# Designing a minibinder against a PARP catalytic domain-containing protein

The target is a PARP catalytic domain-containing protein from Gammaproteobacteria.

Target sequence: MKKNYHGSTPGAIDTIHSGNIDWTLGGGELGRGFYTTPDIWVASKASWNCDKEEDVTVVELVVANVDYVRLHQEVFDLHYAQLEREKIKKLQGNGPREYAYYFFDVIQSPIVGKERYNINLQHKWQSDRAQDLLNSNKVTRSIK

Starting binder sequence: MTEEEERALRAAKRRARAEILGILRRRARAEGPDAEREFAEAAARGRVPALGPLSPEEKEEYERIRRRSDEDVDRLVREMR

Predicted complex (target, then binder):
Amino acid sequence: MKKNYHGSTPGAIDTIHSGNIDWTLGGGELGRGFYTTPDIWVASKASWNCDKEEDVTVVELVVANVDYVRLHQEVFDLHYAQLEREKIKKLQGNGPREYAYYFFDVIQSPIVGKERYNINLQHKWQSDRAQDLLNSNKVTRSIK
Amino acid sequence: MTEEEERALRAAKRRARAEILGILRRRARAEGPDAEREFAEAAARGRVPALGPLSPEEKEEYERIRRRSDEDVDRLVREMR
């Protein structure tokens, strides 16, 4: 079983909890996608772009290994993730927002936006197949 | 899941990845020396480079590869039950 966490506003978390994830509305340091982390503490800090921590709600998504292995994963090491982040930052216009690894359902990467979190991981879910799994009855979604 | 089952799943995914790399190699050759160098660097590390938008032909080929791979993976998982 893989436990993954996403922290956001209560309204956004209610949408996610009800099985209405839309990966194309998401975003993060590796481009467009729905971002989670196995570290609940990191998810609870997701409001660093928000004014107050008390506005953050966390949802847990439990994914069975048998369902996860149906997806195409790519795994970045720290060095590669840092290089990709620098490449993305240099893109013009909405390039950073639209950056996608079209051939993978999930990118597993160190967090690279802040050095103190380089030991923590993130998952970027970036396909309809990944989204359909996360929204399905096979995945248990729980507000924490 | 056994080690043998895990290896079979990884092999099926690697076949799809190799075919997708074929699309990227052809794109890189068409774009020129800088793209070829970036492709070669990524491939040497066992990576699939990120791309901009695929052409309609590239997207159709990509979708065929993914459909076959997804079917193969789903079949393999069913056989584990």
């Amino acid at each position: 079983m893989k436990k993954n966490y996403h922290g956001s506003t209560p309204g956004a978390i209610d949408t996610i909890h009800s099985g209405n994830i839309d990966w194309t509305l998401g975003g993060g340091e590796l481009g467009r996608g729905f971002y989670t982390t196995p570290d609940i503490w990191v998810a609870s800090k997701a409001s660093w772009n928000c004014d107050k921590e008390e506005d953050v709600t966390v949802v847990e998504l439990v994914v069975a290994n048998v369902d996860y292995v149906r997806l195409h994963q790519e795994v970045f090491d720290l060095h590669y993730a840092q290089l990709e982040r620098e490449k993305i930052k240099k893109l013009q216009g909405n390039g950073p927002r639209e950056y996608a690894y079209y051939f993978f359902d999930v990118i597993q990467s160190p967090i690279v936006g802040k050095e103190r979190y380089n030991i923590n991981l993130q998952h970027k879910w970036q396909s309809d197949r990944a989204q359909d799994l996360l929204n399905s009855n096979k995945v248990t979604r729980s507000i924490k | 899941m056994t080690e043998e089952e895990e290896r079979a799943l990884r092999a099926a995914k690697r076949r799809a990845r190799a075919e997708i790399l074929g699309i990227l190699r052809r794109r890189a050759r068409a774009e020129g020396p800088d793209a070829e160098r970036e492709f070669a660097e990524a491939a040497a590390r066992g990576r699939v480079p990120a791309l901009g938008p695929l052409s309609p032909e590239e997207k159709e080929e990509y979708e065929r590869i993914r459909r076959r791979s997804d079917e193969d993976v789903d079949r393999l998982v069913r056989e584990m039950r």

All structures and outcomes described here are computed predictions, and none is an experimental measurement.

## The binder helices facing target Arg70, His72 and Phe103

Trial 1 makes the swaps K13W, L24H, R45H and V77D in the starting binder. The predicted effect on affinity is detrimental. In binder helix 1, Lys13 hydrogen-bonds to target Gln73 and the backbone of target Val69 and Leu71. Tryptophan gives up these bonds, lying against target Arg70 through His72 and bonding to the histidine. Binder His24 loses the leucine's contact with target Phe103, and His45 in helix 2 has no lasting partner. Asp77 in helix 3 gains a salt bridge to target Arg70, which apparently does not offset the losses. The starting design remains the running best.

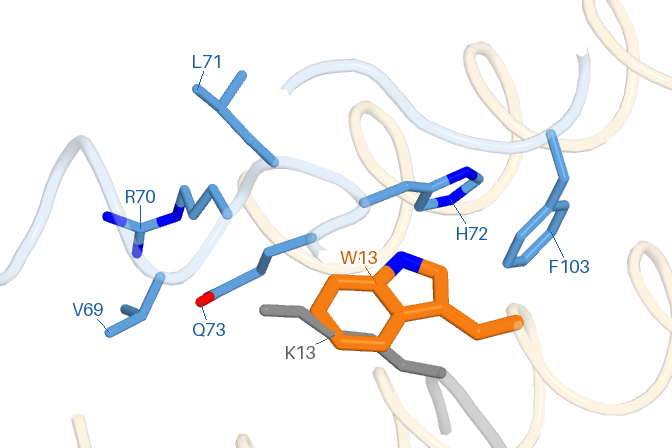
K13W beside target Val69 through Gln73 and Phe103, with the old side chain in gray, the new one in orange and target residues in blue. Dashes in these pictures mark polar contacts in a single prediction; the text counts only contacts that most of the models share.

Trial 2 combines D70L and V73A in binder helix 3. Given these swaps, predicted binding drops. Leucine cannot keep the salt bridge from binder Asp70 to target Arg129, and alanine falls short of target Arg70, on which the valine rests. Binder Asp74 also loses its bridge to Arg129. This basic patch of the target probably rewards both acidic partners and nonpolar support, although the trial cannot separate the two.

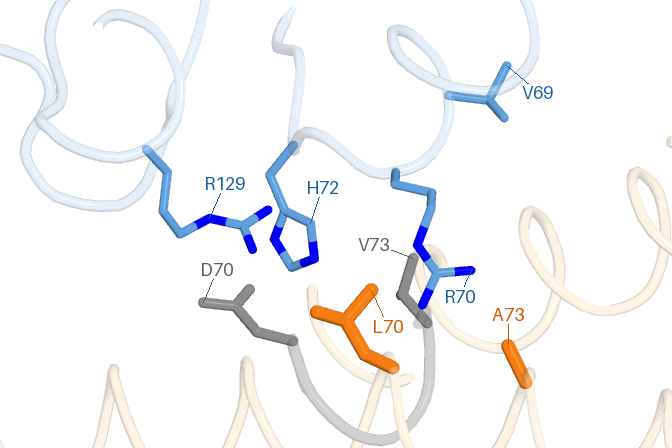
D70L and V73A with target Val69, Arg70, His72 and Arg129.

Trial 3 tests S69F alone. The thing to know about this swap is that it is predicted to weaken the interaction greatly. Ser69, in binder helix 3, hydrogen-bonds to target His72. With phenylalanine there, the binder cannot be placed reliably on the target, so its new contacts are unknown. A likely explanation is that the ring does not fit a space suited to a small polar group.

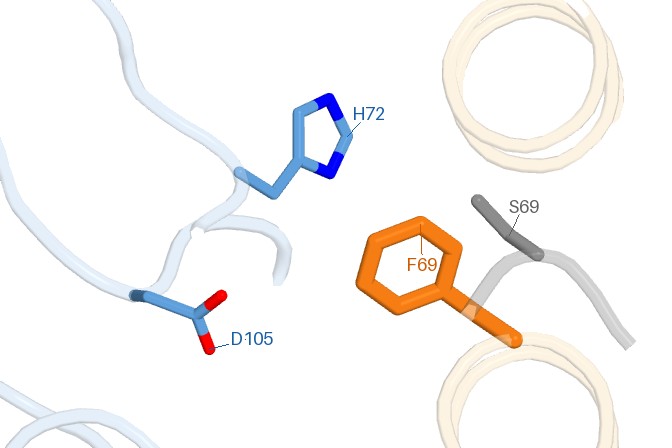
S69F with target His72 and Asp105.

Trial 4, the mutant carrying A16I and L54F, is classified by prediction as affinity-reducing. In binder helix 1, Ala16 only grazes target His72, whereas isoleucine settles against it. In the binder loop, Leu54 contacts target Phe103, but phenylalanine meets target Tyr102 instead. Binder Asp70 also loses its packing against target Arg129. Both larger side chains find partners, so the contacts offer no clear explanation.

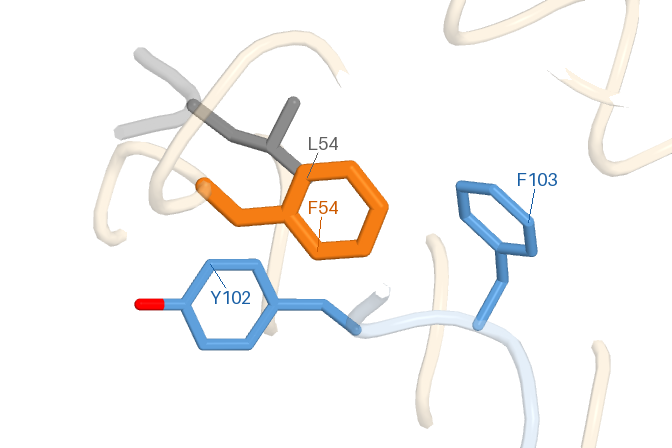
L54F with target Tyr102 and Phe103.

Trial 5 pairs L24Q with S69A, and the expected effect on affinity is unfavorable. Polar Gln24 in binder helix 1 abandons the leucine's hydrophobic contact with target Phe103. Binder Ala69 touches that ring but has no hydroxyl to bond with target His72. Either loss could account for the result, and the starting design is still the running best.

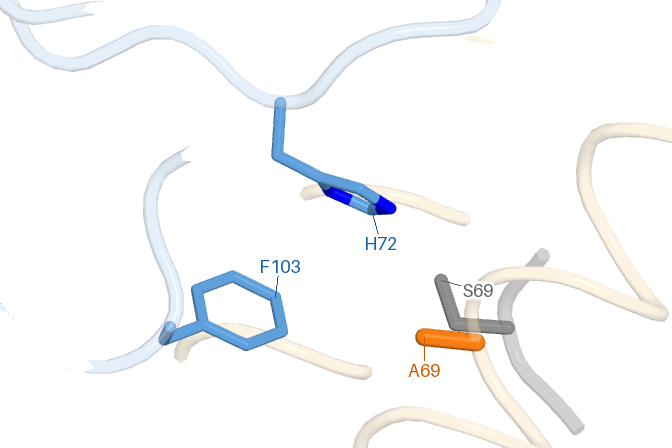
S69A with target His72 and Phe103.

Trial 6 introduces R78E in binder helix 3. With this swap, predicted binding rises. Binder Arg78 has no persistent target contact, and glutamate only brushes target Arg70. The benefit is probably electrostatic, since reversing the charge should ease the approach to Arg70, which also has binder Arg81 nearby. The hydrogen bond from binder Arg17 to the backbone of target Gln73 disappears here, as in trials 1, 2, 4 and 5, so its loss alone is a poor explanation for those outcomes. R78E is carried forward.

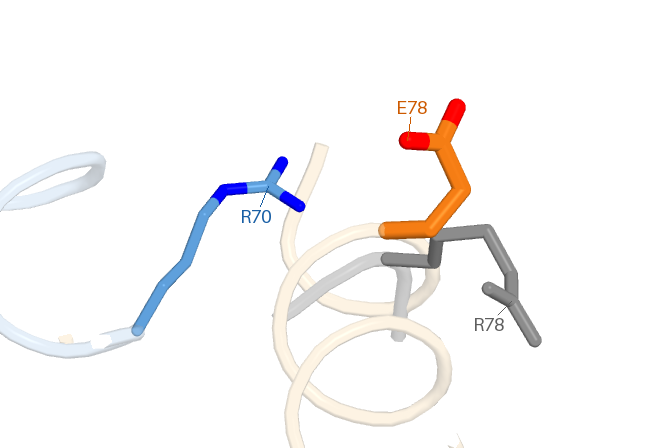
R78E with target Arg70.

## The binder loop along target Tyr99 to Tyr102

Trial 7 adds L51V. The point to note is that this swap strengthens the modelled interaction. In the running best, binder Leu51 lies against target Tyr101, and their backbones share a hydrogen bond. Valine instead pairs with the backbone of target Ala100 and leans on target Tyr102. Nearby, binder Pro53 meets target Glu98, and the backbone of binder Leu54 bonds to Tyr102. The shorter, beta-branched residue favors an extended backbone and may seat the loop better, even though binder Lys13 and Arg17 lose polar links to target Gln73 and Glu74, respectively. L51V joins the running best.

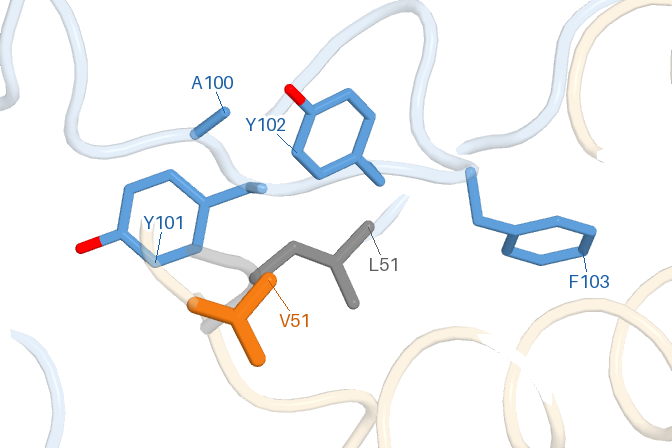
L51V with target Ala100, Tyr101, Tyr102 and Phe103.

Trial 8, with A50I and K59R, is classed as affinity-enhancing in the prediction. Binder Ala50 touches target Tyr99 and Tyr101. Isoleucine keeps these contacts and extends to target Ile88 and Ala100, suggesting that it fills a hydrophobic recess that alanine leaves partly empty. Position 59 in binder helix 3 shows no stable contact with either side chain here. That makes A50I the likelier cause, though it is not tested alone. Both swaps are kept.

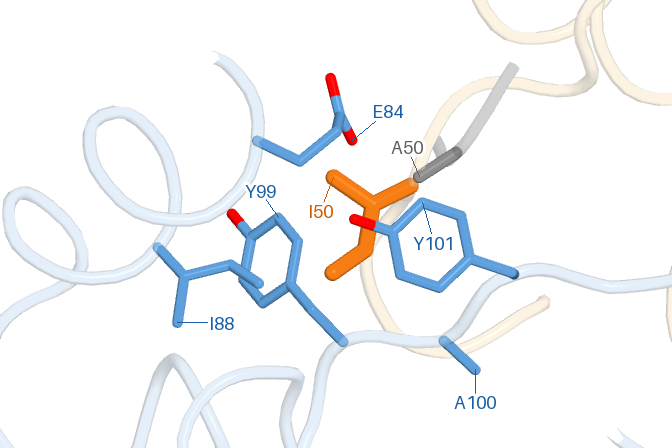
A50I with target Glu84, Ile88, Tyr99, Ala100 and Tyr101.

Trial 9 brings together K13Q, I50V, S69R and E78Q. The computed effect on affinity is severely detrimental. No dependable bound arrangement emerges, so only the old contacts can guide us. The swaps shorten binder Ile50 in its recess, replace the Lys13 amine that bonds to the target backbone, and neutralize binder Glu78, which by now forms a salt bridge with target Arg70. They also put a bulky residue in place of binder Ser69, beside target His72. The resemblance to trial 3 casts suspicion on S69R without isolating it. None is kept.

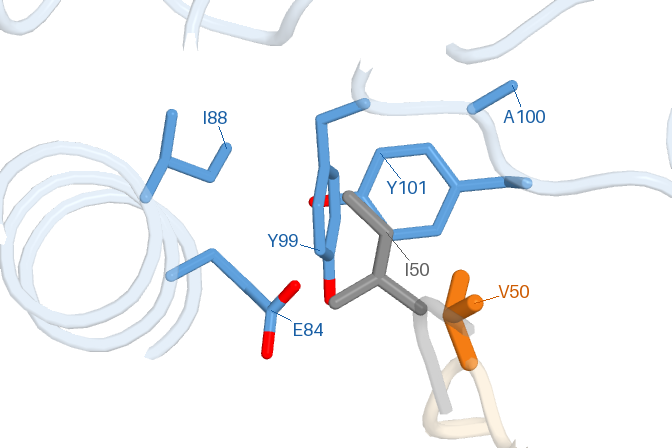
I50V with target Glu84, Ile88, Tyr99, Ala100 and Tyr101.

Trial 10 makes the swaps A16G, R47K, I50L and R66K. With these in place, binding is predicted to rise. In the binder loop, Lys47 keeps the arginine's links to target Glu74, Tyr80 and the Val75 backbone, adding packing against Glu74 while giving up a salt bridge to target Asp77. Binder Leu50 covers the same residues as isoleucine, and Gly16, like alanine, only skims target Phe103.

In binder helix 3, Lys66 retains the salt bridge to target Asp105. It rests on target Phe103, whereas arginine bonds to that residue's backbone and touches target His72. Elsewhere, binder Arg45 reaches target Tyr80, and binder Lys13 and Leu54 regain hydrogen bonds to target Gln73 and Tyr102, respectively. The gain may come from several small adjustments in fit, and all four swaps enter the running best.

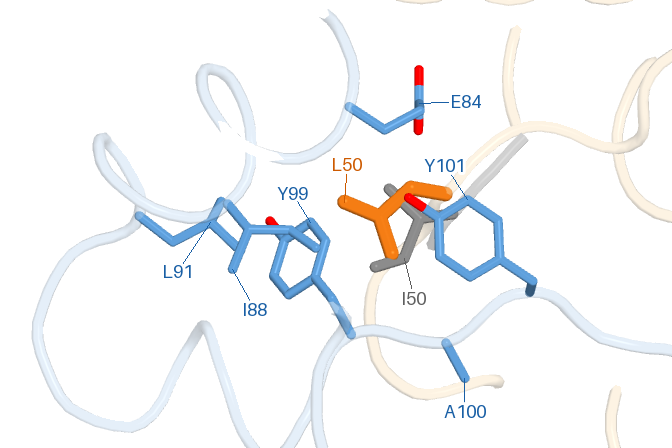
I50L with target Glu84, Ile88, Leu91 and Tyr99 through Tyr101.

## The surfaces of binder helices 1 and 3

Trial 11 tests K13H. The thing to know is that it leaves the predicted interaction about as strong as before. Binder His13 keeps the lysine's hydrogen bond to the backbone of target Val69 and its packing against target His72. It loses the bonds to target Leu71 and Gln73 but forms one with His72. One polar arrangement seems able to substitute for the other, and the running best retains Lys13.

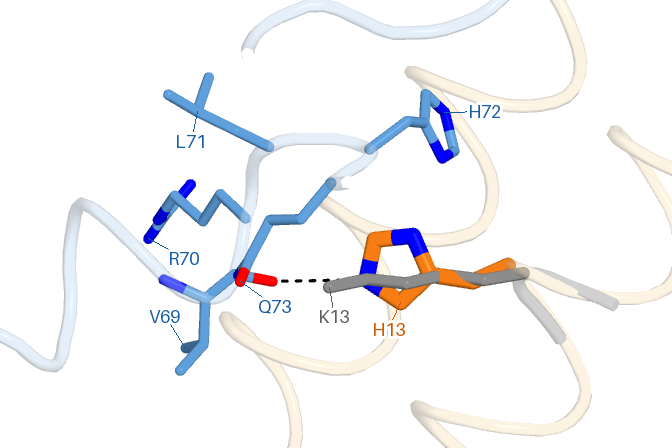
K13H with target Val69, Arg70, Leu71, His72 and Gln73.

Trial 12, the D72E mutant, is classified as affinity-neutral by prediction. Neither aspartate nor glutamate at this position in binder helix 3 holds a target contact. Lengthening an unengaged side chain while preserving its charge presumably changes little, and the swap is not adopted.

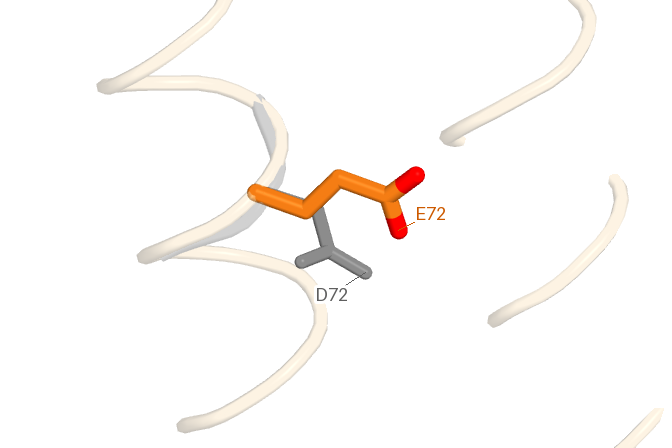
D72E, with no target residue near enough to be drawn.

Trial 13 combines R17F, A42M, P53D and D74G. The expected effect on affinity is strongly detrimental. Binder Phe17 lies against target Phe103 and Phe104, as arginine does, while Met42 in helix 2 loses a marginal contact with target Tyr80. Binder Asp53 loses the proline's contact with target Glu98, perhaps through charge repulsion. Binder Gly74 forfeits salt bridges to target Arg70 and Arg129 and may also loosen helix 3. In addition, binder Lys47 parts from target Glu74. With losses so widespread, no single swap can be blamed, and all are discarded.

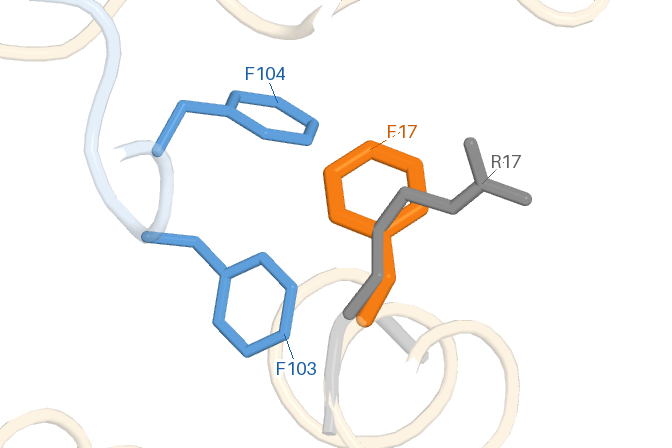
R17F with target Phe103 and Phe104.

## Around the target helix bearing Tyr80 and Ile88

Trial 14 pairs L50M with E71R. Given this pair, modelled binding drops. Binder Leu50 contacts target Ile88, Tyr99, Ala100 and Tyr101, but methionine keeps only Tyr99, suggesting that its flexible, unbranched chain fills the recess less well. Position 71 in binder helix 3 stays unengaged, although its charge reversal could act at a distance. The running best is unchanged.

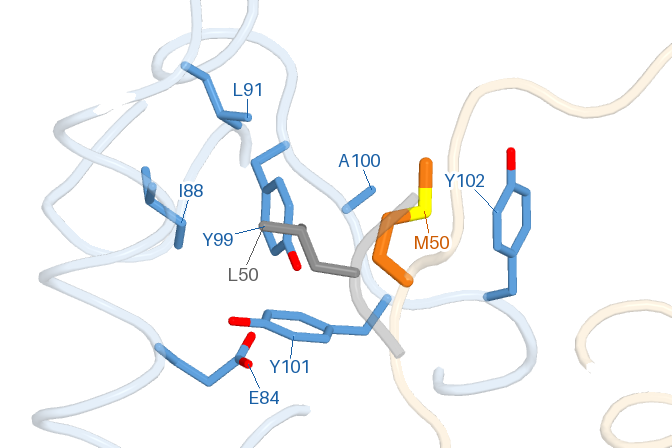
L50M with target Glu84, Ile88, Leu91 and Tyr99 through Tyr102.

Trial 15 introduces I20L, A42L, K47V and K66E. What matters about this set is that it is predicted to weaken the interaction sharply. Binder Leu20 keeps the isoleucine's contact with target Phe103 and adds Tyr102, while binder Leu42 has no lasting partner. Binder Val47 still touches target Tyr80 but lacks the amine that engages target Glu74 and the Val75 backbone. Binder Glu66 puts a negative charge beside target Asp105, where lysine forms a salt bridge. Losing the lysines is the most plausible cause, although neither swap is isolated. The set is dropped.

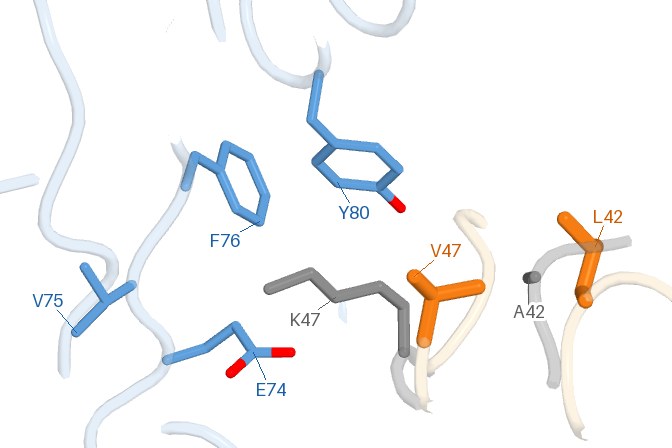
K47V and A42L with target Glu74, Val75, Phe76 and Tyr80.

Trial 16, the A42E mutant, falls in the predicted affinity-neutral class. Ala42 in binder helix 2 scarcely reaches target Tyr80. Glutamate hydrogen-bonds to it and forms a salt bridge with target Lys87, but also approaches the like charge of target Glu84. That repulsion, along with contacts lost by binder Lys47 and Leu54, may cancel the gains. Ala42 stays.

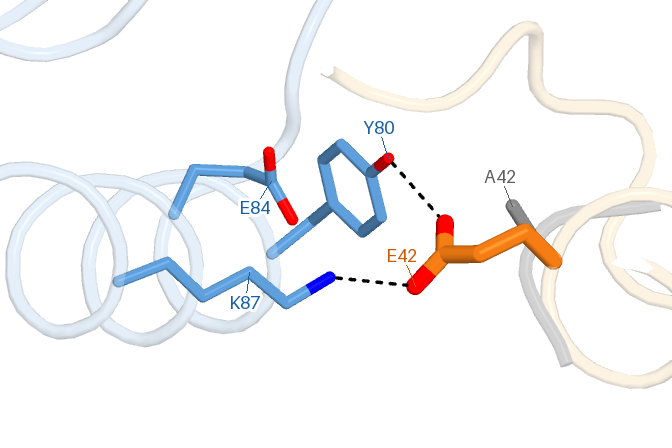
A42E with target Tyr80, Glu84 and Lys87.

## The whole interface

The overall best is the design from trial 10, which differs from the start by A16G, R47K, A50L, L51V, K59R, R66K and R78E. It is predicted to bind far better than the starting design, and its interface is modelled with confidence.

Final binder sequence: MTEEEERALRAAKRRGRAEILGILRRRARAEGPDAEREFAEAAARGKVPLVGPLSPEEREEYERIKRRSDEDVDRLVEEMR

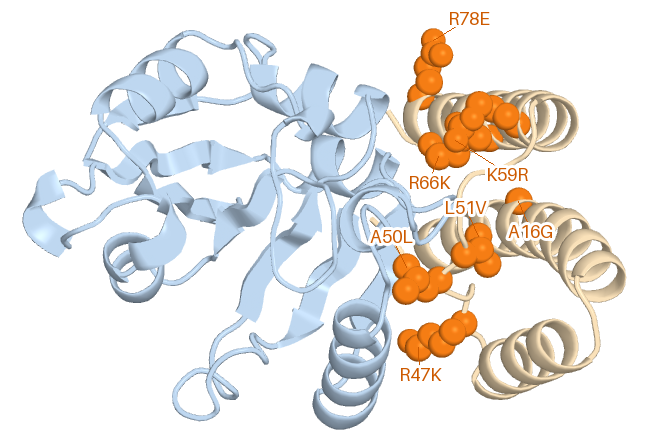
The final complex, with the target in pale blue, the binder in pale orange and side chains that differ from the start as orange spheres.

The predictions favor a binder loop that lies closely along target Glu98 to Tyr102. Valine at binder position 51 pairs with the target backbone, with Pro53 and Leu54 continuing the contact. Leucine or isoleucine at position 50 appears to suit the recess by target Ile88. Binder Arg17, Ile20, Val48 and Tyr62 cover the target's aromatic stretch from Tyr102 to Phe104.

Around this core, the predictions favor matching charges: lysines at binder positions 47 and 66 for target Glu74 and Asp105, and acidic residues at binder positions 70, 74 and 78 near target Arg70 and Arg129. Binder position 13 accepts lysine or histidine as a hydrogen-bond donor to the target backbone, while position 69 does best with a small serine beside target His72.

The clearest thing to avoid is bulk at binder position 69. On the less direct evidence of combined swaps, the predictions also disfavor removing the charged partners at binder positions 47, 66, 70 and 74, placing methionine at 50, and putting a polar residue at 24.